**Notebook: a minibinder against lysozyme**

The target is lysozyme, an enzyme family best known for cutting bacterial cell walls; the chain used here may be only one domain of it. The binder is a helical minibinder of 92 residues. Everything said here about structure and binding comes from computer prediction, and none of it has been measured.

Target sequence: MQQGYRYERTAPAGKAFAPGFAPELTPADMLSLGVFCGKYMTDCTAEFPASWFENAKLAGDRPDCSLNYFGVRASTPLRVWIEKGWIHPDDPRGWFQWYCRYYSGRRMPVEDRRQVARWRAFRRHAAQIVKNCNPGDPFCRPKQRQALLQWAYDSRIL

Starting design: MSLEERVEVYYKILKKYRKKYEEVKKMPASEEAKEKLIDVMDNLKWDLKDYDEKEIMELLDEYEMLAFEGKFNPEEADKKFDKILDIVNKLR

The starting design lies on the target with its second and third helices. The target surface beneath them is rich in positive charge, with R73, R79, K84, R118, R124, R141 and K143 all close by, and it also offers aromatic residues in W81, W86, F122 and W151. On binder helix 2, D39 and D42 meet the target's Q128, D42 also forms a salt bridge with R124, N43 hydrogen-bonds to R141, and W46 lies over H125, K143, Q144 and A147. On helix 3, D61 hydrogen-bonds to the target's T76, E62 pairs with K84, E64 pairs with R124, and M65 and F68 cover the aromatic patch. K54, on the same helix, sits near the target's R79, which has the same charge. Each trial below edits the current lead, and a variant becomes the new lead only if it is predicted to do better.

Trial 1. The edits are Y to F at position 51, on helix 2, and D to P at position 61, on helix 3. The pair is predicted to bind far more weakly than the starting design, which remains the current lead. Position 51 has no steady contact with the target before or after. At position 61, D hydrogen-bonds to the target's T76 and rests against T76 and W86; P keeps the packing but loses the hydrogen bond. Proline also fits poorly within a helix, which may add to the loss. The edits come together, so neither can be blamed with certainty.

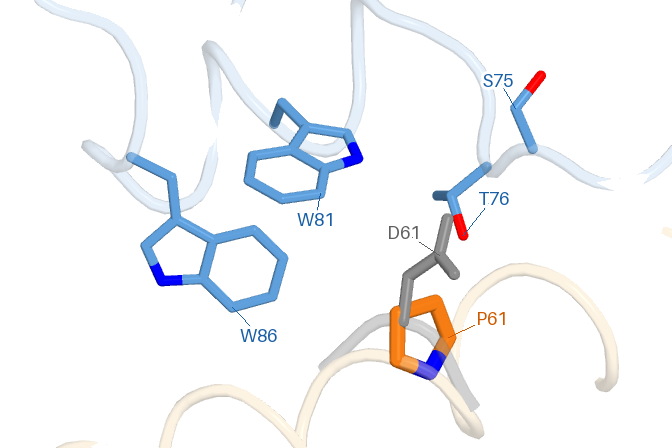
Close-up of D to P at position 61, with the old side chain in gray, the new one in orange and the target's S75, T76, W81 and W86 in blue. Here and below, any dashes link polar atoms that lie close in one sampled model; a bond that most other predictions lack is treated as absent in the text.

Trial 2. The edit is W to L at position 46, on helix 2. The variant is predicted to bind more weakly, and the starting design stays in the lead. W46 hydrogen-bonds to the target's H125 and spreads over H125, K143, Q144 and A147, whereas L46 touches only Q144. Nearby, K49 now rests against the target's K143 and D50 forms a salt bridge with it, but E64 loses its packing on F122. The likely reason is size: leucine is much smaller than tryptophan and covers less of this surface.

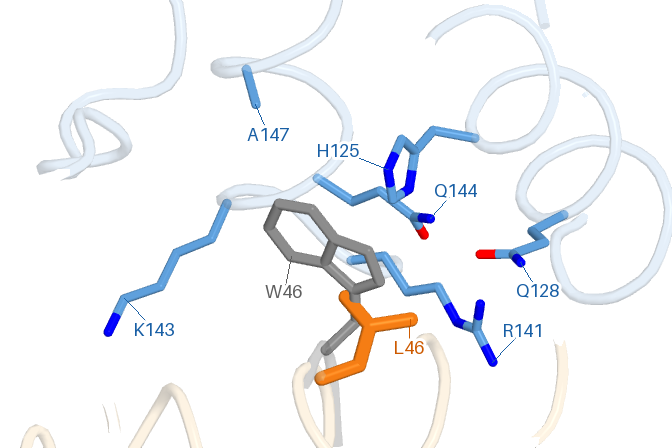
Close-up of W to L at position 46, with the target's H125, Q128, R141, K143, Q144 and A147.

Trial 3. The edit is E to I at position 64, on helix 3. The modelled interaction gets far weaker, so the lead does not change. E64 forms a salt bridge with the target's R124, hydrogen-bonds to H125 and packs against F122. With I64 the prediction no longer settles on a trustworthy placement of the binder, so its new contacts cannot be read. A plausible reason is that isoleucine has no charge to offer R124.

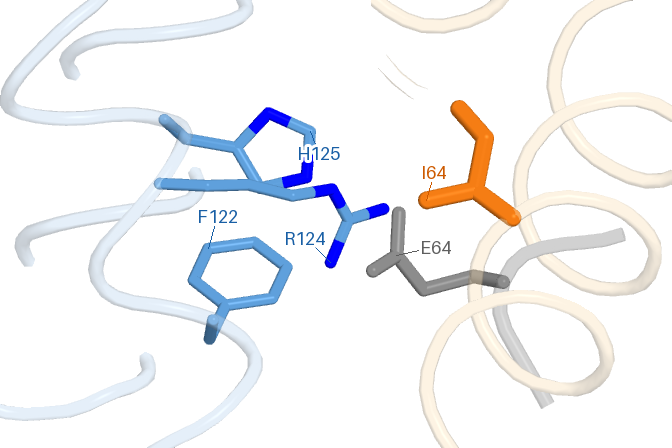
Close-up of E to I at position 64, the variant laid onto the earlier design's pose, with the target's F122, R124 and H125.

Trial 4. The edits are K to E at position 54 and A to S at position 67, both on helix 3. Together they are predicted to bind more tightly, and this variant becomes the current lead. K54 sat near the target's R79, positive beside positive; E54 forms a salt bridge with R79 instead. A67 made only slight contact with the target's R124, while S67 hydrogen-bonds to it. Elsewhere, E69 gains a salt bridge with the target's R118, F68 reaches R124 and K49 rests against K143, while E64 gives up its salt bridge with R124 and its packing on F122. Replacing a repelling charge with an attracting one probably helps, but the two edits are not separated.

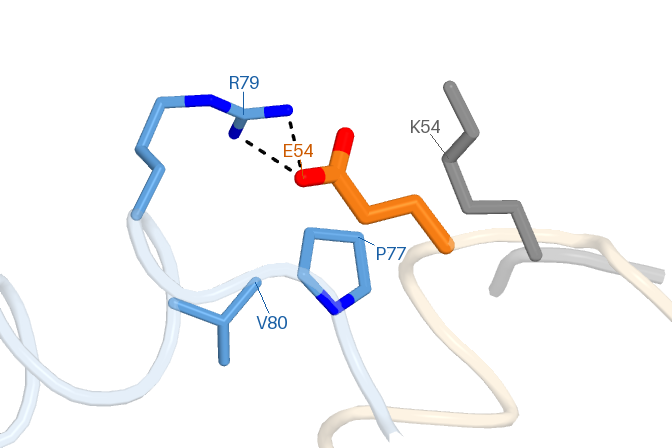
Close-up of K to E at position 54, with the target's P77, R79 and V80.

Trial 5. The edit is L to I at position 59, on helix 3. The predicted binding is about the same, and the lead stays as it is. Neither side chain has a steady contact with the target. The two are also nonpolar and equal in size, which fits a result with so little change.

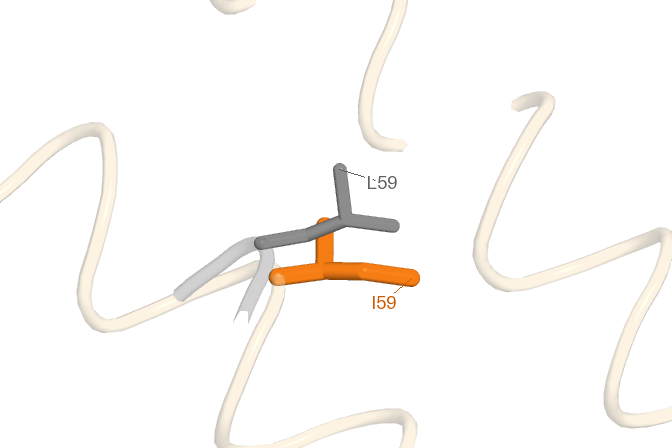
Close-up of L to I at position 59, where no target residue is close enough to be drawn.

Trial 6. The edit is K to F at position 49, on helix 2. The variant is predicted to bind more tightly and takes over as the current lead. K49 rested against the target's K143, two positive charges side by side, and its backbone also hydrogen-bonded to K143. F49 keeps the backbone hydrogen bond, but its side chain makes no listed contact of its own. M57 now packs against the target's R73. The contacts explain the gain only in part; one inference is that a large nonpolar ring suits this spot better than a charged chain.

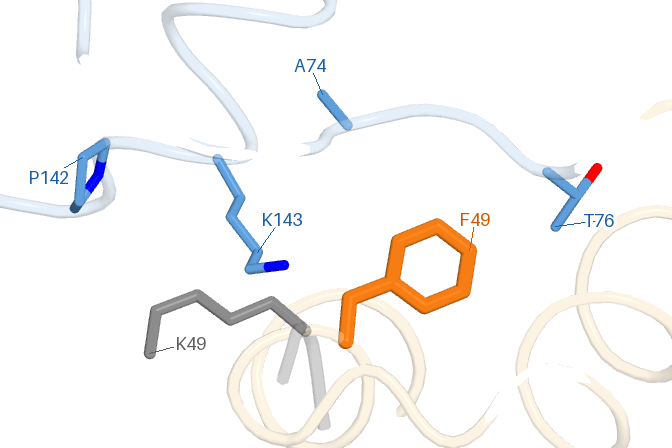
Close-up of K to F at position 49, with the target's A74, T76, P142 and K143.

Trial 7. The edits are N to Y at position 43, on helix 2, and E to I at position 62, on helix 3. This pair is predicted to destabilize the complex severely, and the lead is kept. N43 hydrogen-bonds to the target's R141; E62 forms a salt bridge with K84 and packs against W86. In the variant the model finds no dependable placement, so neither new side chain can be assigned contacts. Isoleucine cannot replace the charge that E62 offers K84, which may matter, but the larger Y43 could be just as much at fault.

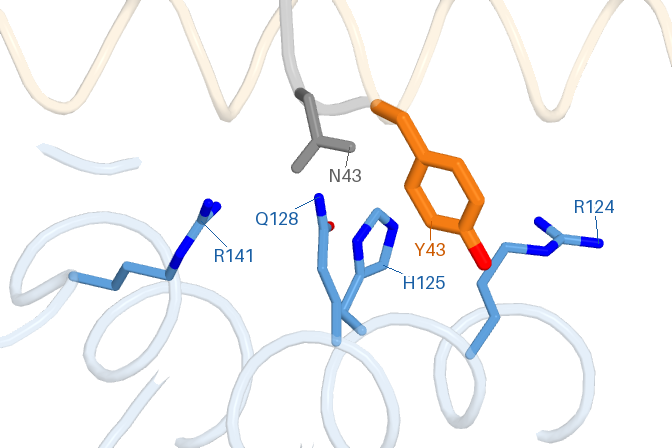
Close-up of N to Y at position 43, with the target's R124, H125, Q128 and R141.

Trial 8. The edits are I to Y at position 38 and F to D at position 49, both on helix 2. The modelled interaction gets weaker, and the lead holds. Y38 still packs against the target's R124, as I38 did. D49 forms salt bridges with the target's R73 and K143, and its backbone now hydrogen-bonds to R73 instead of K143. D50 also pairs with K143, but D52 loses its own salt bridge there, and the hydrogen bonds from D39 to Q128 and from W46 to H125 disappear. The new charge pairs may simply not repay what is lost around them, though the two edits cannot be told apart.

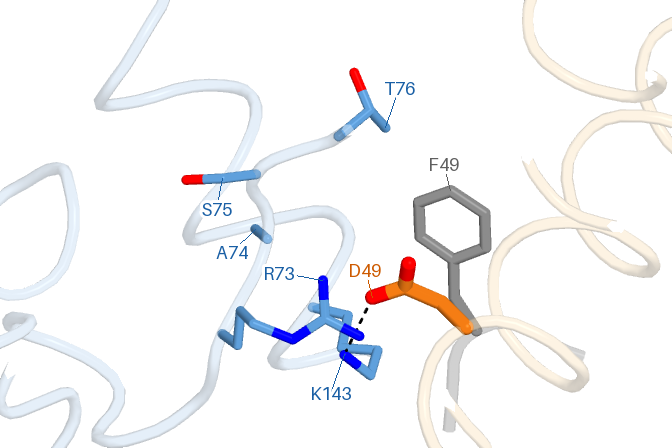
Close-up of F to D at position 49, with the target's R73, A74, S75, T76 and K143.

Trial 9. The edits are E to R at positions 62 and 64, both on helix 3. The variant is predicted to bind far more weakly, leaving the lead in place. E62 had its salt bridge with the target's K84 and its packing on W86, and E64 its hydrogen bond to H125; neither arginine keeps a steady contact. The binder shifts on the target: D39 now pairs with R141, but I38 leaves R124 and D42 no longer packs against Q128. Putting positive side chains on a positive surface is the probable cause, without showing which position costs more.

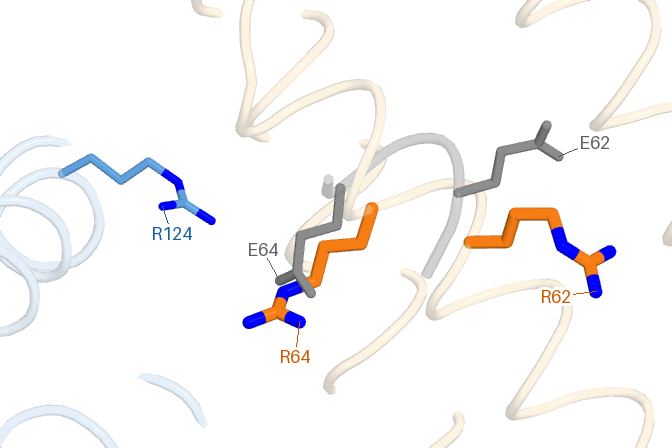
Close-up of E to R at positions 62 and 64, the old binder laid onto the new pose, with the target's R124.

Trial 10. The edits are E to W at positions 54 and 69, both on helix 3. Together they are predicted to bind more weakly, and the lead is unchanged. In the lead, E54 pairs with the target's R73 and packs against P77, and E69 pairs with R118. W54 lies against R73, S75 and T76, and W69 against A117, so both make contact, but neither carries a charge for the arginines. E64 and D47 gain salt bridges with R124 and R141, while M57 leaves R73 and D61 loses its packing on T76. Losing two acids beside arginines may explain the drop, though the share of each is unknown.

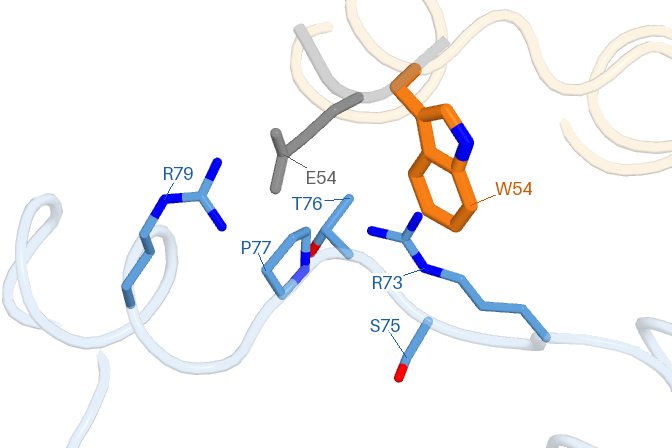
Close-up of E to W at position 54, with the target's R73, S75, T76, P77 and R79.

Trial 11. The edit is E to Q at position 58, on helix 3. Predicted binding barely moves, and the lead stays. E58 forms a salt bridge with the target's R79 and packs against T76 and V80. Q58 is nearly the same size but uncharged, and it keeps only the packing on V80. D61 also loses its packing on T76. The inference is that this salt bridge adds little to the prediction.

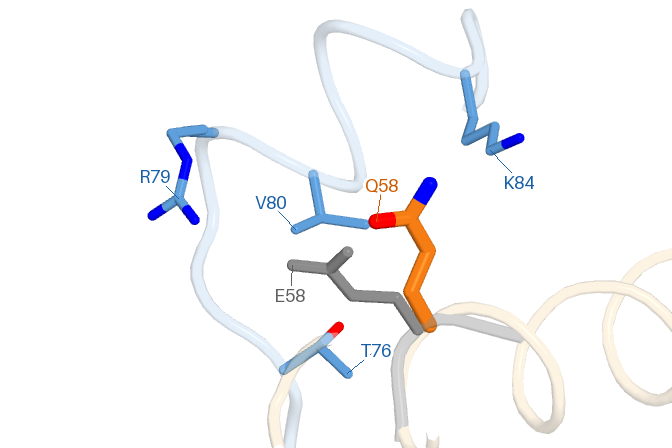
Close-up of E to Q at position 58, with the target's T76, R79, V80 and K84.

Trial 12. The edit is F to Q at position 49, on helix 2. On its own it is predicted to bind more weakly, so F49 remains in the lead. Q49 packs against the target's A74, but the backbone hydrogen bond to K143 is gone. So are the salt bridge from D52 to K143, the hydrogen bond from W46 to H125 and the packing of D42 on Q128. A polar side chain seems to serve this position less well than a nonpolar aromatic one.

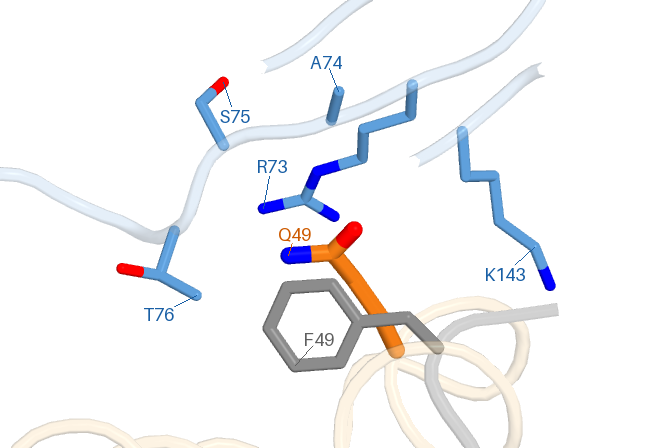
Close-up of F to Q at position 49, with the target's R73, A74, S75, T76 and K143.

Trial 13. The edit is E to D at position 54, on helix 3. The variant is predicted to bind about as well as the lead, which is retained. D54 keeps the salt bridge with the target's R73 and loses the packing on P77. Aspartate carries the same charge on a shorter chain, so the charge appears to count for more here than the extra length.

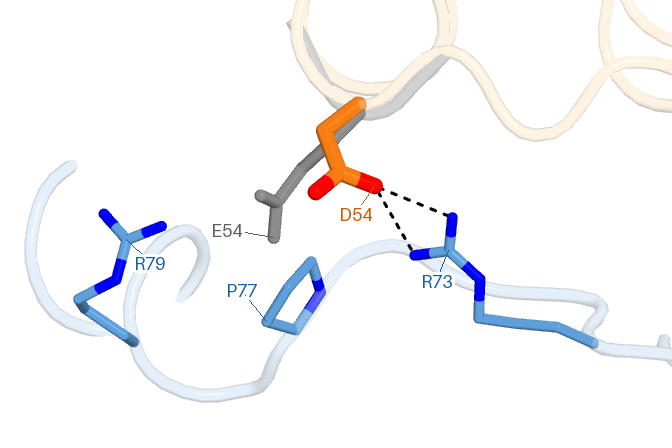
Close-up of E to D at position 54, with the target's R73, P77 and R79.

Trial 14. The edits are M to F at position 65 and F to W at position 68, both on helix 3. The pair leaves the predicted binding roughly level, and the lead does not change. F65 stays against the target's W81 and W86 but leaves R118. W68 keeps R118, A121, F122 and W151, adds W81 and gives up R124. Each edit swaps one large nonpolar side chain for another, which probably explains the small effect, although opposite effects could also cancel.

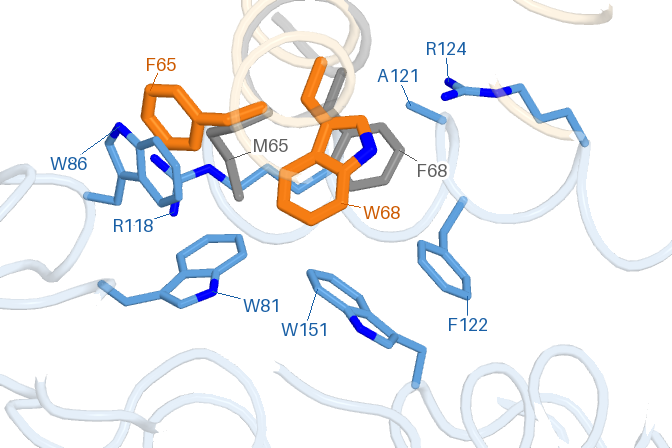
Close-up of F to W at position 68 and M to F at position 65, with the target's W81, W86, R118, A121, F122, R124 and W151.

Trial 15. The edit is D to Y at position 42, on helix 2. The modelled interaction becomes far weaker, and the lead stands. D42 forms a salt bridge with the target's R124, hydrogen-bonds to Q128 and packs against Q128 and H125; Y42 keeps only H125. E35 picks up a salt bridge with R124, but F49 loses its backbone hydrogen bond to K143 and D52 its salt bridge there. Tyrosine is bulkier and has no negative charge for R124, which is the likely source of the loss.

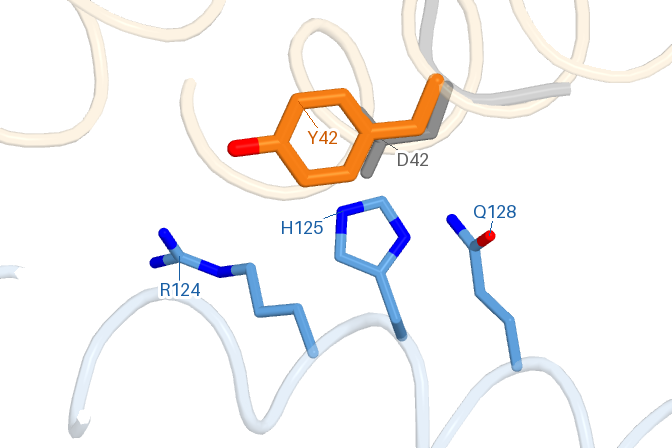
Close-up of D to Y at position 42, with the target's R124, H125 and Q128.

Trial 16. The edit is W to L at position 46, the same change as in trial 2, now made on the current lead. It is again predicted to bind more weakly, and W46 stays. L46 touches the target's K143 and Q144 but loses H125, both the packing and the hydrogen bond, along with A147. The hydrogen bonds from D39 to Q128 and from N43 to R141 go too, while F49 moves against A74 and S75. As before, the smaller side chain probably covers too little of the surface.

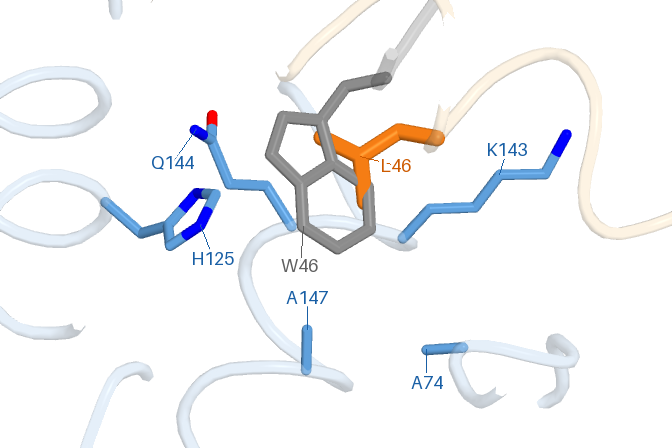
Close-up of W to L at position 46, with the target's A74, H125, K143, Q144 and A147.

The best design overall is therefore the lead set in trial 6. It is the starting design with three edits: K to E at position 54, A to S at position 67 and K to F at position 49. It is predicted to bind far more tightly than the starting design, and its interface is modelled with confidence.

Final design: MSLEERVEVYYKILKKYRKKYEEVKKMPASEEAKEKLIDVMDNLKWDLFDYDEEEIMELLDEYEMLSFEGKFNPEEADKKFDKILDIVNKLR

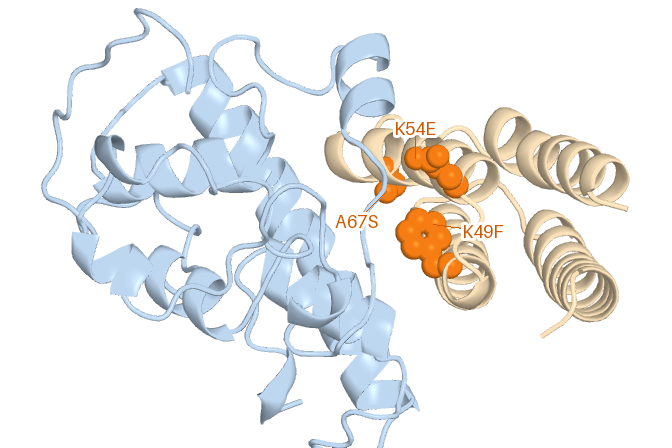
The whole final complex, with the target in pale blue, the binder in pale orange and the side chains that differ from the start as orange spheres.

What this target wants, as far as the predictions go, is negative charge set around a nonpolar center. The clearest cases are D42, facing the target's R124 and Q128, and E64, beside R124 and H125: each was replaced alone by an uncharged side chain, with a large predicted loss. Position 54 favors an acid near R73 and R79, and glutamate and aspartate do about equally well. E62, facing K84, and E69, facing R118, look useful for the same reason, but they were only changed alongside other residues. A negative charge is not needed everywhere, since glutamine does as well as glutamate at position 58.

Position 46 favors tryptophan, whose broad ring covers H125, K143, Q144 and A147. Position 49 favors phenylalanine over lysine and glutamine, and probably over aspartate. Positions 65 and 68 call for large nonpolar side chains against W81, W86, F122 and W151, with some freedom as to which. S67, D61 and N43 offer hydrogen bonds to R124, T76 and R141, but no trial isolates their worth.

The predictions advise against adding positive charge to this face of the binder, trading D42 or E64 for an uncharged residue, or shrinking W46. Proline at position 61 is also best avoided, with the caution that it was tried only alongside another edit.